The target is a DNA-binding protein from Betaproteobacteria.

Target sequence: MPPSTMAALEKLGADLAVARLRRHESLKTWSQRLGVTVPTLLRLEAGDPGVGIGILATALWLIGRDAELSQLAAPEHDQGALDKDVRQAIALGKQRAQASAEARMNRRDKEGGEQ

Starting nanobody, numbered sequentially along the chain: QVQLVESGGGLVQAGGSLRLSCAASGRYVDLYAMGWYRQAPGKQRELVAAIGSDGSTYYGDFVKGRFTISRGNAKNTVYLQMNSLSVEDTAVYYCAAYAGLSIDDEDLTPEAWTYWGQGTQVTVSS

The two are predicted to dock like this:
Amino acid sequence: MPPSTMAALEKLGADLAVARLRRHESLKTWSQRLGVTVPTLLRLEAGDPGVGIGILATALWLIGRDAELSQLAAPEHDQGALDKDVRQAIALGKQRAQASAEARMNRRDKEGGEQ
Amino acid sequence: QVQLVESGGGLVQAGGSLRLSCAASGRYVDLYAMGWYRQAPGKQRELVAAIGSDGSTYYGDFVKGRFTISRGNAKNTVYLQMNSLSVEDTAVYYCAAYAGLSIDDEDLTPEAWTYWGQGTQVTVSS
Repeated sequence: MPPSTMAALEKLGADLAVARLRRHESLKTWSQRLGVTVPTLLRLEAGDPGVGIGILATALWLIGRDAELSQLAAPEHDQGALDKDVRQAIALGKQRAQASAEARMNRRDKEGGEQ
Repeated sequence: QVQLVESGGGLVQAGGSLRLSCAASGRYVDLYAMGWYRQAPGKQRELVAAIGSDGSTYYGDFVKGRFTISRGNAKNTVYLQMNSLSVEDTAVYYCAAYAGLSIDDEDLTPEAWTYWGQGTQVTVSS
């Protein structure tokens, strides 16, 4: 797993712990609300990549941030794919314009050479 | 996220005193419980004292009133005042922290503590 991804999970886990503490929730009470054991909650708050994504999603739901999860890979926000689509459309437009220009030039040459 | 640095260890004669300090840095360190573990050669780490973010405290049975844990006003430093030291107190003392409100029995296992210092040696000579 890339180091930047590991760091992001560690930060996310630590931020979830802070959110729990600000709500005055112990490891015991929060783990019960999540439906997990205290050891599993400790792993989540440490950013352990082996914790199930459903547990992460439920923790985000408990703090009112689960809507952001559904937007992380939204196709309308995927700039990489949008850039690829734009490059493809530009390439096709250039091919069509070049073919059209070549066809017009060939017609003009025939008319001019015959006149 | 949280970094812990111990100081104050050293060599002391039996019956003497030492004061250990632990400086915590990082985001929201004032919300963390902090404590001291010790480990003598060949033995398991054992909890010496802990203090919650709410000020609640715990002491291991072997402390018997000899040690006092306290926390600075800014809550980013904890202290362990150790009095009436004996050779049995010789160990590496580790500062530790976890995201906890108060100290209770469930939070006293080493597995619950997320962050650890590198340790400071305390040696008590007879």

Nothing here is measured; all structures and effects on binding are computed predictions.

With glutamine in place of the binder's Leu31 and aspartate in place of its Glu106, predicted binding is greatly reduced from that of the starting design, which remains the reference. Leu31, in CDR1, grazes the target's Val18, Leu21 and Arg22, while Glu106, in CDR3, has no settled partner. The variant cannot be placed reliably on the target. A polar amide may be ill suited to that largely aliphatic patch, although the paired changes leave the cause uncertain.

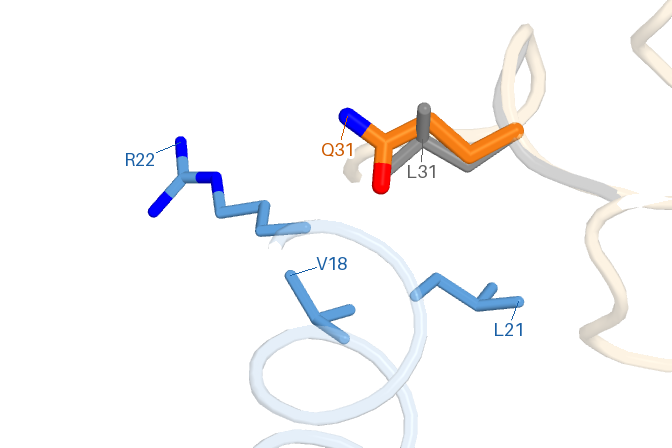
Glutamine in place of Leu31, overlaid on the reference pose, with the old side chain gray, the new one orange, and target Val18, Leu21 and Arg22 blue. Only one of the repeated predictions is pictured each time, with dashes for its possible hydrogen bonds; the text goes by what most predictions agree on, which may be fewer bonds.

In the variant with glutamine in place of Thr114, the modelled interaction is about the same. Threonine at this CDR3 position makes no lasting contact, whereas the longer glutamine hydrogen-bonds to the backbone of target Glu45. Elsewhere, binder Gln1 gains packing against target Lys11, and binder Tyr28 loses its packing against target Arg22. These gains and losses may cancel, and the change is not kept.

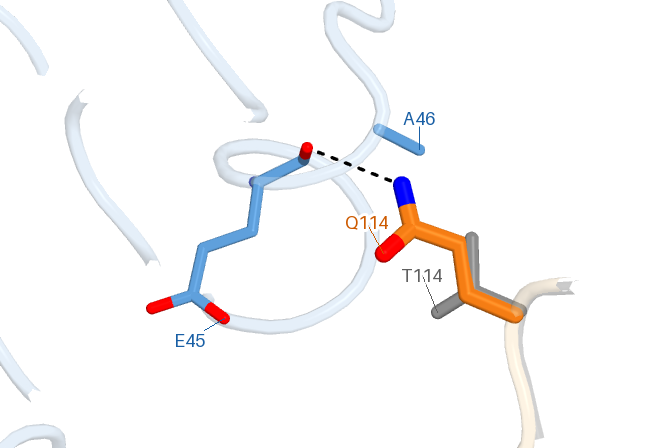
Glutamine in place of Thr114, beside target Glu45 and Ala46.

The variant with aspartate in place of Glu106 and serine in place of Ala112 seems, by prediction, to bind more strongly than the reference. Asp106 brushes target Leu27, and Ser112 touches target Leu42 as lightly as alanine does. Binder Gln1 again gains target Lys11, while binder Tyr28 leaves target Arg22. Such modest differences do not clearly explain the gain or assign it to either CDR3 change. Both pass into the new reference.

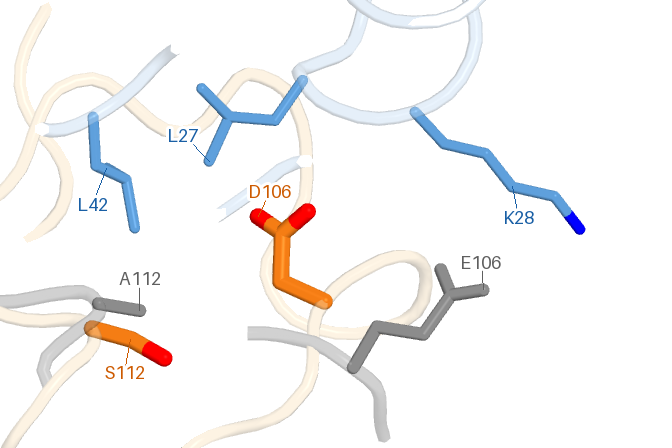
Aspartate in place of Glu106 and serine in place of Ala112, with target Leu27, Lys28 and Leu42.

With isoleucine in place of Thr109, the binder's predicted hold on the target loosens sharply. Thr109, in CDR3, has no persistent contact with the target, yet the variant has no dependable pose. The contacts offer no explanation; possibly the hydroxyl helps to shape the loop. Threonine stays.

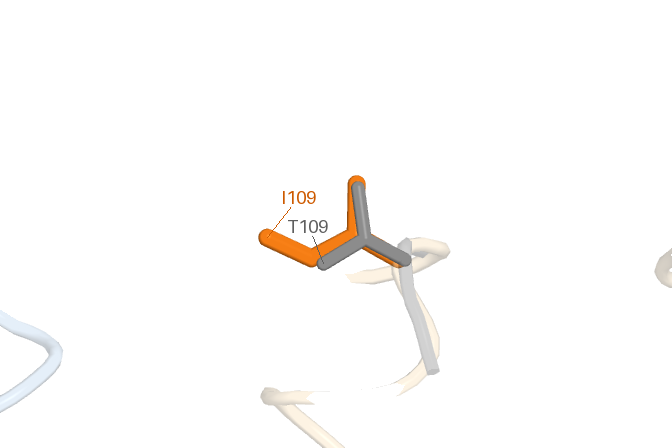
Isoleucine in place of Thr109, overlaid on the reference pose, with no target residue near enough to draw.

If alanine is put in place of Tyr98 and tyrosine in place of Ala99, binding is expected to be poorer. In CDR3, Tyr98 rests against target Leu27, whereas Ala98 only skims target Leu42. Tyr99 keeps the backbone hydrogen bond to target Arg20 but lies against the target's Ala14 and Ala17 instead of Leu21. The pose shifts, bringing binder Arg27 and Tyr28 onto target Ala14 as binder Gln1 leaves it. The new packing apparently fails to repay what is lost, and the reference stands.

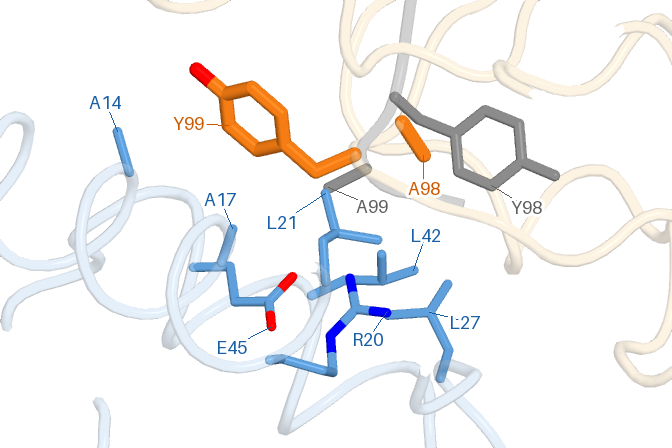
Alanine in place of Tyr98 and tyrosine in place of Ala99, with target residues including Ala14, Ala17, Arg20, Leu21 and Leu27.

Our model suggests that lysine in place of Ser112 hinders recognition of the target. Serine's faint contact with target Leu42 gives way to lysine packing against target Leu27, while binder Leu101 loses contact with target Glu25. A long, charged side chain may crowd its neighbours here, so an added contact need not be a net gain. Serine is retained.

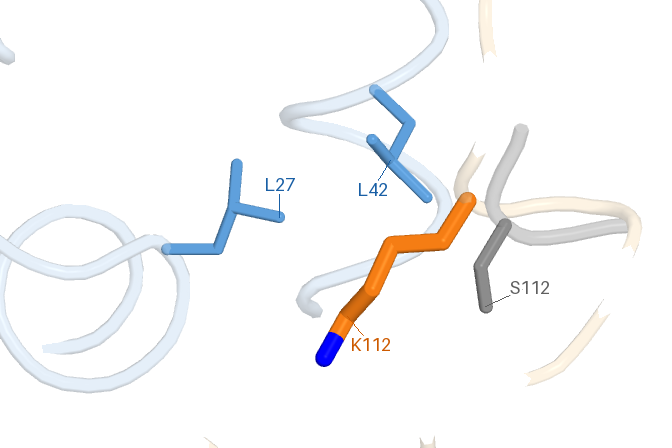
Lysine in place of Ser112, with target Leu27 and Leu42.

With isoleucine in place of Tyr28, computed binding is greatly reduced. The CDR1 tyrosine lies against Val18 on a target helix, and the isoleucine variant finds no convincing placement. Hydrophobic character alone seems insufficient, perhaps because a short, branched side chain lacks the reach and flat face of the ring. Tyrosine stays.

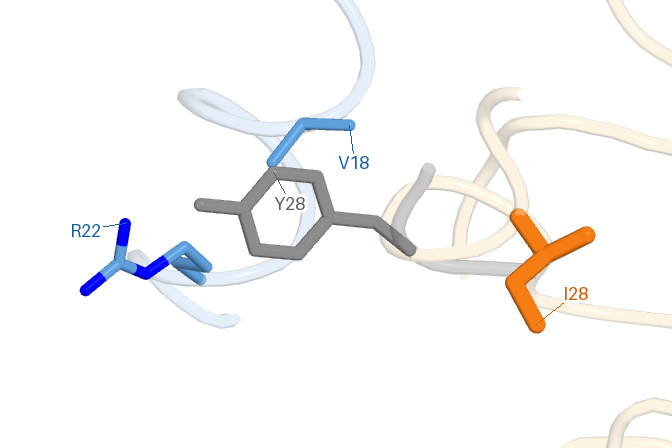
Isoleucine in place of Tyr28, overlaid on the reference pose near target Val18 and Arg22.

In the variant with valine in place of Leu31 and serine in place of Leu101, the predicted interaction is much weakened. In the reference, Leu31 meets the target's Leu21 and Arg22, and Leu101 of CDR3 covers its Leu21, His24, Glu25 and Ser26. Shortening both leucines plausibly strips nonpolar contact from around target Leu21, but the variant's pose is too uncertain to confirm this. Neither change is kept.

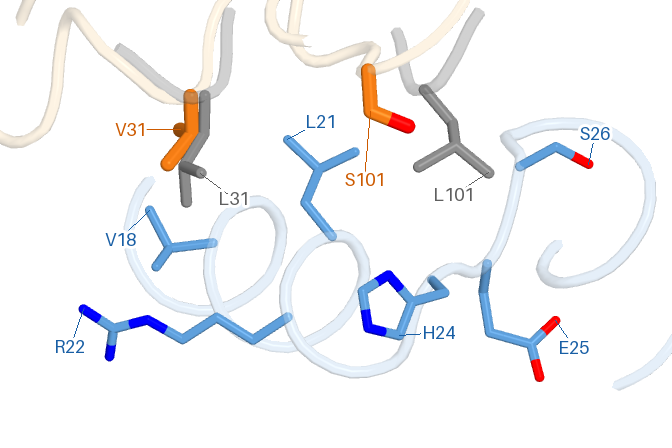
Valine in place of Leu31 and serine in place of Leu101, with target Val18, Leu21, Arg22, His24, Glu25 and Ser26.

It seems from the model that the variant with aspartate in place of Leu101 binds less strongly than the reference. Leucine's broad contact with the target's Leu21, His24, Glu25 and Ser26 shrinks to a glancing touch on Leu21. A carboxylate is costly to remove from water and may also be repelled by target Glu25. The reference keeps its leucine.

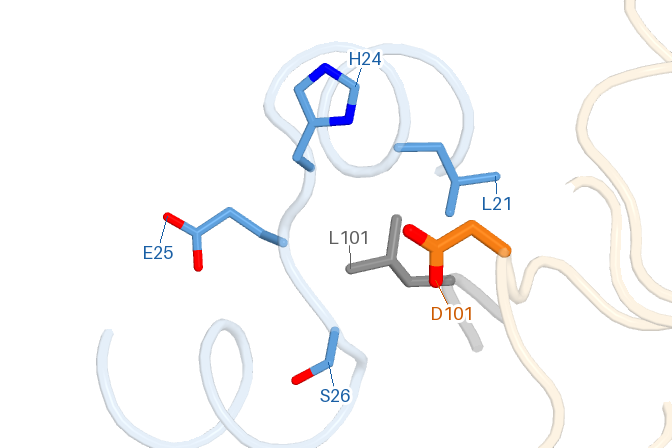
Aspartate in place of Leu101, with target Leu21, His24, Glu25 and Ser26.

With leucine in place of Tyr28 and tryptophan in place of Tyr32, the computed hold on the target loosens greatly. Tyr28 sits against target Val18, and Tyr32, also in CDR1, just reaches target Ala14 and Val18. No trustworthy pose emerges for the variant, which is set aside. Loss of one ring, enlargement of the other, or both could be responsible.

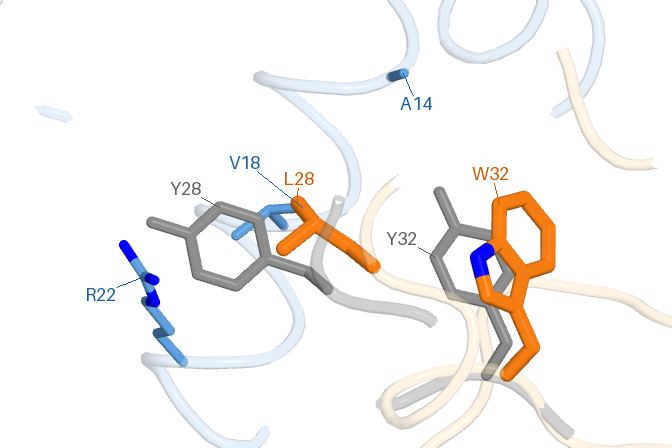
Leucine in place of Tyr28 and tryptophan in place of Tyr32, with target Ala14, Val18 and Arg22.

If arginine is put in place of Tyr28, binding is predicted to be far poorer. The ring that covers target Val18 is gone, and the binder's position becomes uncertain. Arginine has ample length but brings positive charge near target Arg22. Together with the isoleucine result, this suggests a preference for the aromatic side chain, which is retained.

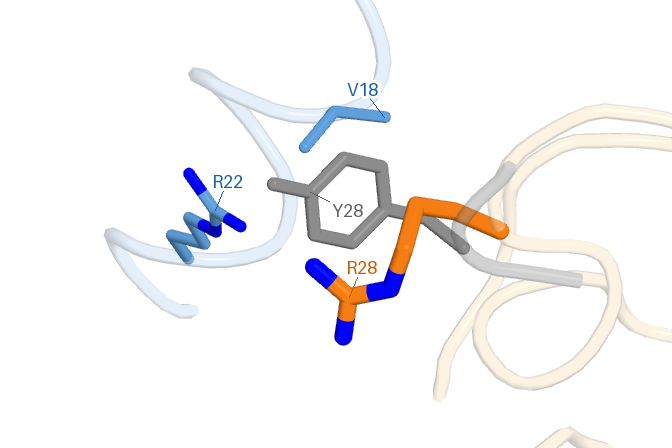
Arginine in place of Tyr28, with target Val18 and Arg22.

Our model suggests that glycine in place of Tyr58, with leucine in place of Ile103, has little effect on recognition. Neither position, in CDR2 and CDR3 respectively, engages the target consistently before or after the change, which probably accounts for the tolerance. The reference is unchanged.

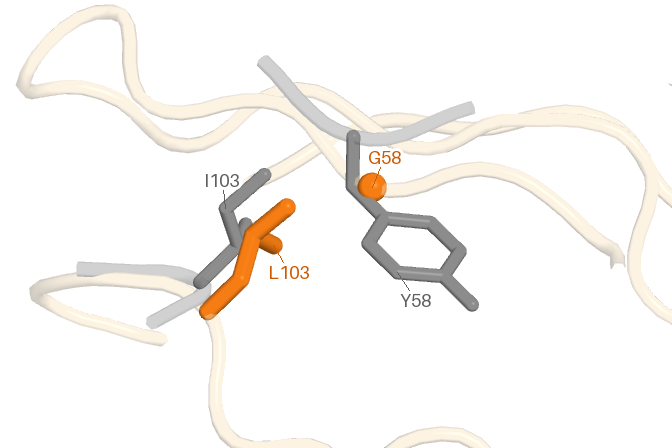
Glycine in place of Tyr58 and leucine in place of Ile103, with no target residue near enough to draw.

With glutamine in place of Thr114, now alongside Asp106 and Ser112, predicted binding is enhanced. Threonine merely grazes target Ala46, whereas glutamine packs against target Leu42 and hydrogen-bonds to its backbone. The pose shifts: binder Arg27 takes over from Gln1 against the target's Lys11 and Ala14, its charge no longer close to that of Lys11, and binder Tyr28 also meets Ala14. The same change is about neutral in the starting design, so its value appears to depend on the rest of CDR3. This variant becomes the reference.

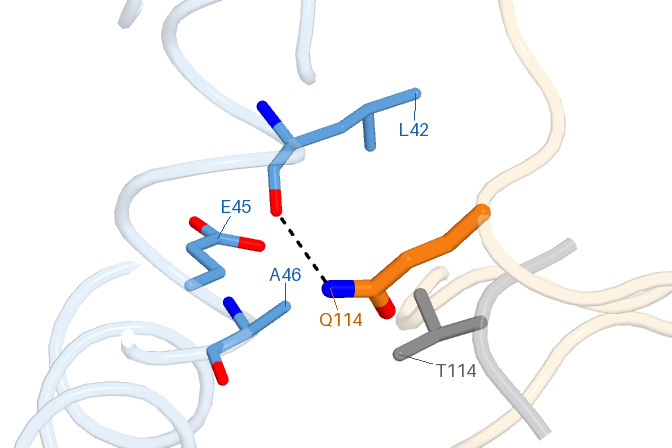
Glutamine in place of Thr114, with target Leu42, Glu45 and Ala46.

In the variant with serine in place of Asp106 and glycine in place of Tyr115, the modelled interaction is severely weakened. In the present reference, Asp106 lies against target Leu27 and hydrogen-bonds to the backbone of Leu27 and Lys28, while Tyr115 lightly touches target Ala46. The variant has no reliable pose and is dropped. Serine may be unable to reproduce the carboxylate's bonds, and glycine may make CDR3 more flexible, but the effects cannot be separated.

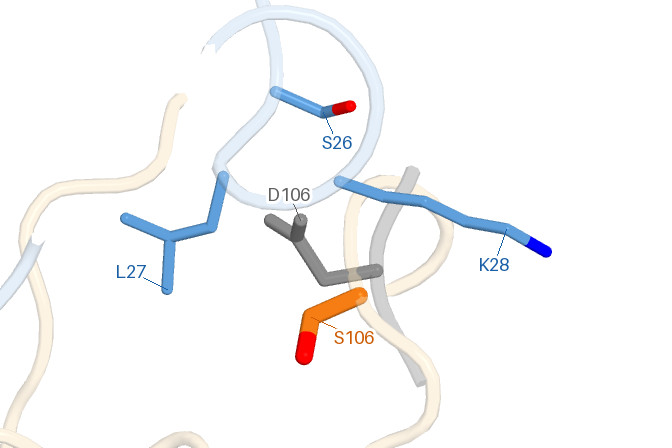
Serine in place of Asp106, overlaid on the reference pose near target Ser26, Leu27 and Lys28.

The variant with phenylalanine in place of Tyr98 and serine in place of Gln114 seems, by computation, to bind far less strongly than the reference. Neither new residue holds a contact, so the packing against target Leu27 and both links to target Leu42 disappear. Binder Arg27 also loses its packing and again brings its charge close to target Lys11. Contacts regained by binder Ala99 and Leu101 evidently do not compensate. Serine is probably too short to replace glutamine, though either change may contribute, and neither is kept.

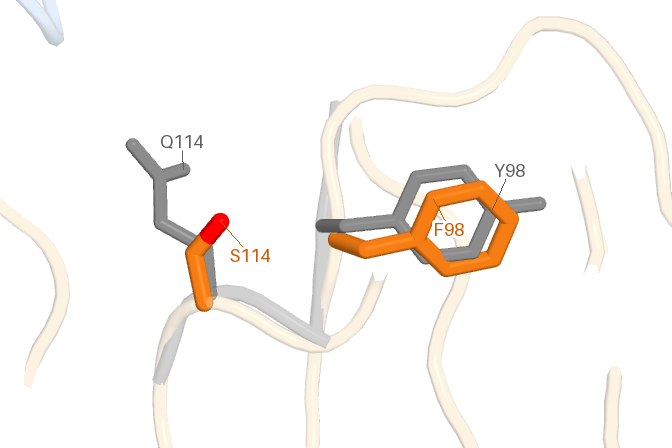
Phenylalanine in place of Tyr98 and serine in place of Gln114, with the reference overlaid on the new pose and no target residue near enough to draw.

With arginine in place of Tyr98, the predicted hold on the target tightens. Arginine lies against target Leu27 as tyrosine does, and binder Gln114 extends its packing to target Ala46. The methylene chain of arginine can presumably supply the nonpolar surface, so reach may matter more here than aromaticity. No salt bridge appears that would explain the gain by charge. The change is carried forward.

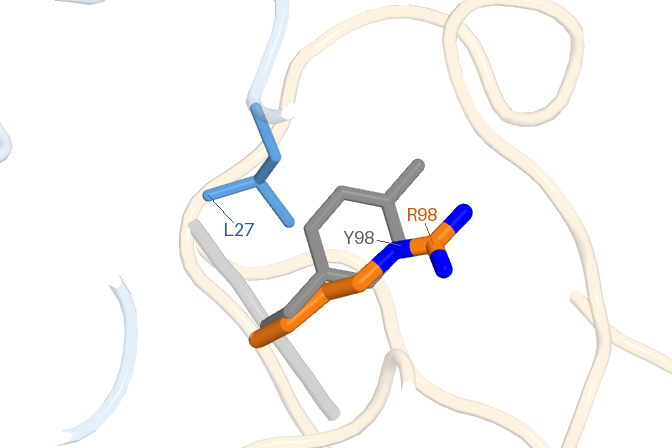
Arginine in place of Tyr98, beside target Leu27.

If glutamine is put in place of Ala99 and asparagine in place of Gln114, binding is expected to be much poorer. Ala99 makes a backbone hydrogen bond to target Arg20, and Gln114 spans the target's Leu42 and Ala46; the variant cannot be positioned with confidence. Extra bulk at position 99 may obstruct a close approach, and asparagine, one methylene shorter than glutamine, may fall short of the Leu42 backbone. Neither change is adopted.

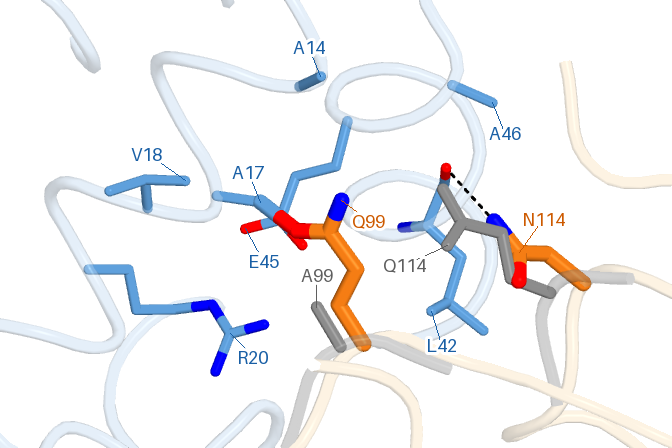
Glutamine in place of Ala99 and asparagine in place of Gln114, with target residues including Ala17, Arg20, Leu42 and Ala46.

The best design overall carries Arg98, Asp106, Ser112 and Gln114. It is predicted to bind far better than the starting design, and its interface is modelled with confidence.

Final sequence: QVQLVESGGGLVQAGGSLRLSCAASGRYVDLYAMGWYRQAPGKQRELVAAIGSDGSTYYGDFVKGRFTISRGNAKNTVYLQMNSLSVEDTAVYYCAARAGLSIDDDDLTPESWQYWGQGTQVTVSS

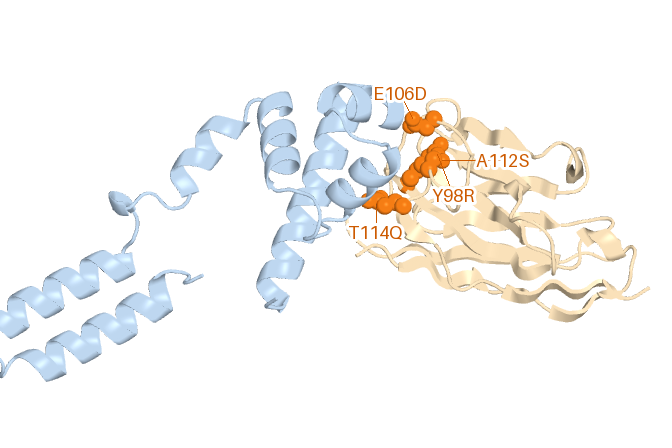
The whole final complex, with the target pale blue, the binder pale orange and the side chains that differ from the start as orange spheres.

The predictions favor a binder that lays CDR1 along the target helix running from Glu10 to Leu21. Binder Gln1 meets target Glu10, Arg27 packs against target Lys11 and Ala14, and Leu31 supplies aliphatic contact with target Leu21. Binder position 28 prefers tyrosine, which covers target Ala14 and Val18 and hydrogen-bonds to Asp15.

In CDR3, they favor a long side chain at position 98, arginine above tyrosine, against target Leu27, and probably a small one at 99, where the backbone bonds to target Arg20. Aspartate at 106 suits the backbone of target Leu27 and Lys28, though it is never tested alone. With Asp106 and Ser112 present, glutamine at 114 has the reach and polar tip to engage target Leu42, and it shares target Ala46 with binder Tyr115.

The predictions disfavor replacing the binder's Tyr28 with aliphatic or basic residues, and placing aspartate at 101, isoleucine at 109 or lysine at 112. Paired changes also caution against a smaller or polar residue at 31 and against shortening Gln114. Positions 58 and 103 tolerate the changes tried, but Thr109 shows that a residue without target contacts is not necessarily free to vary.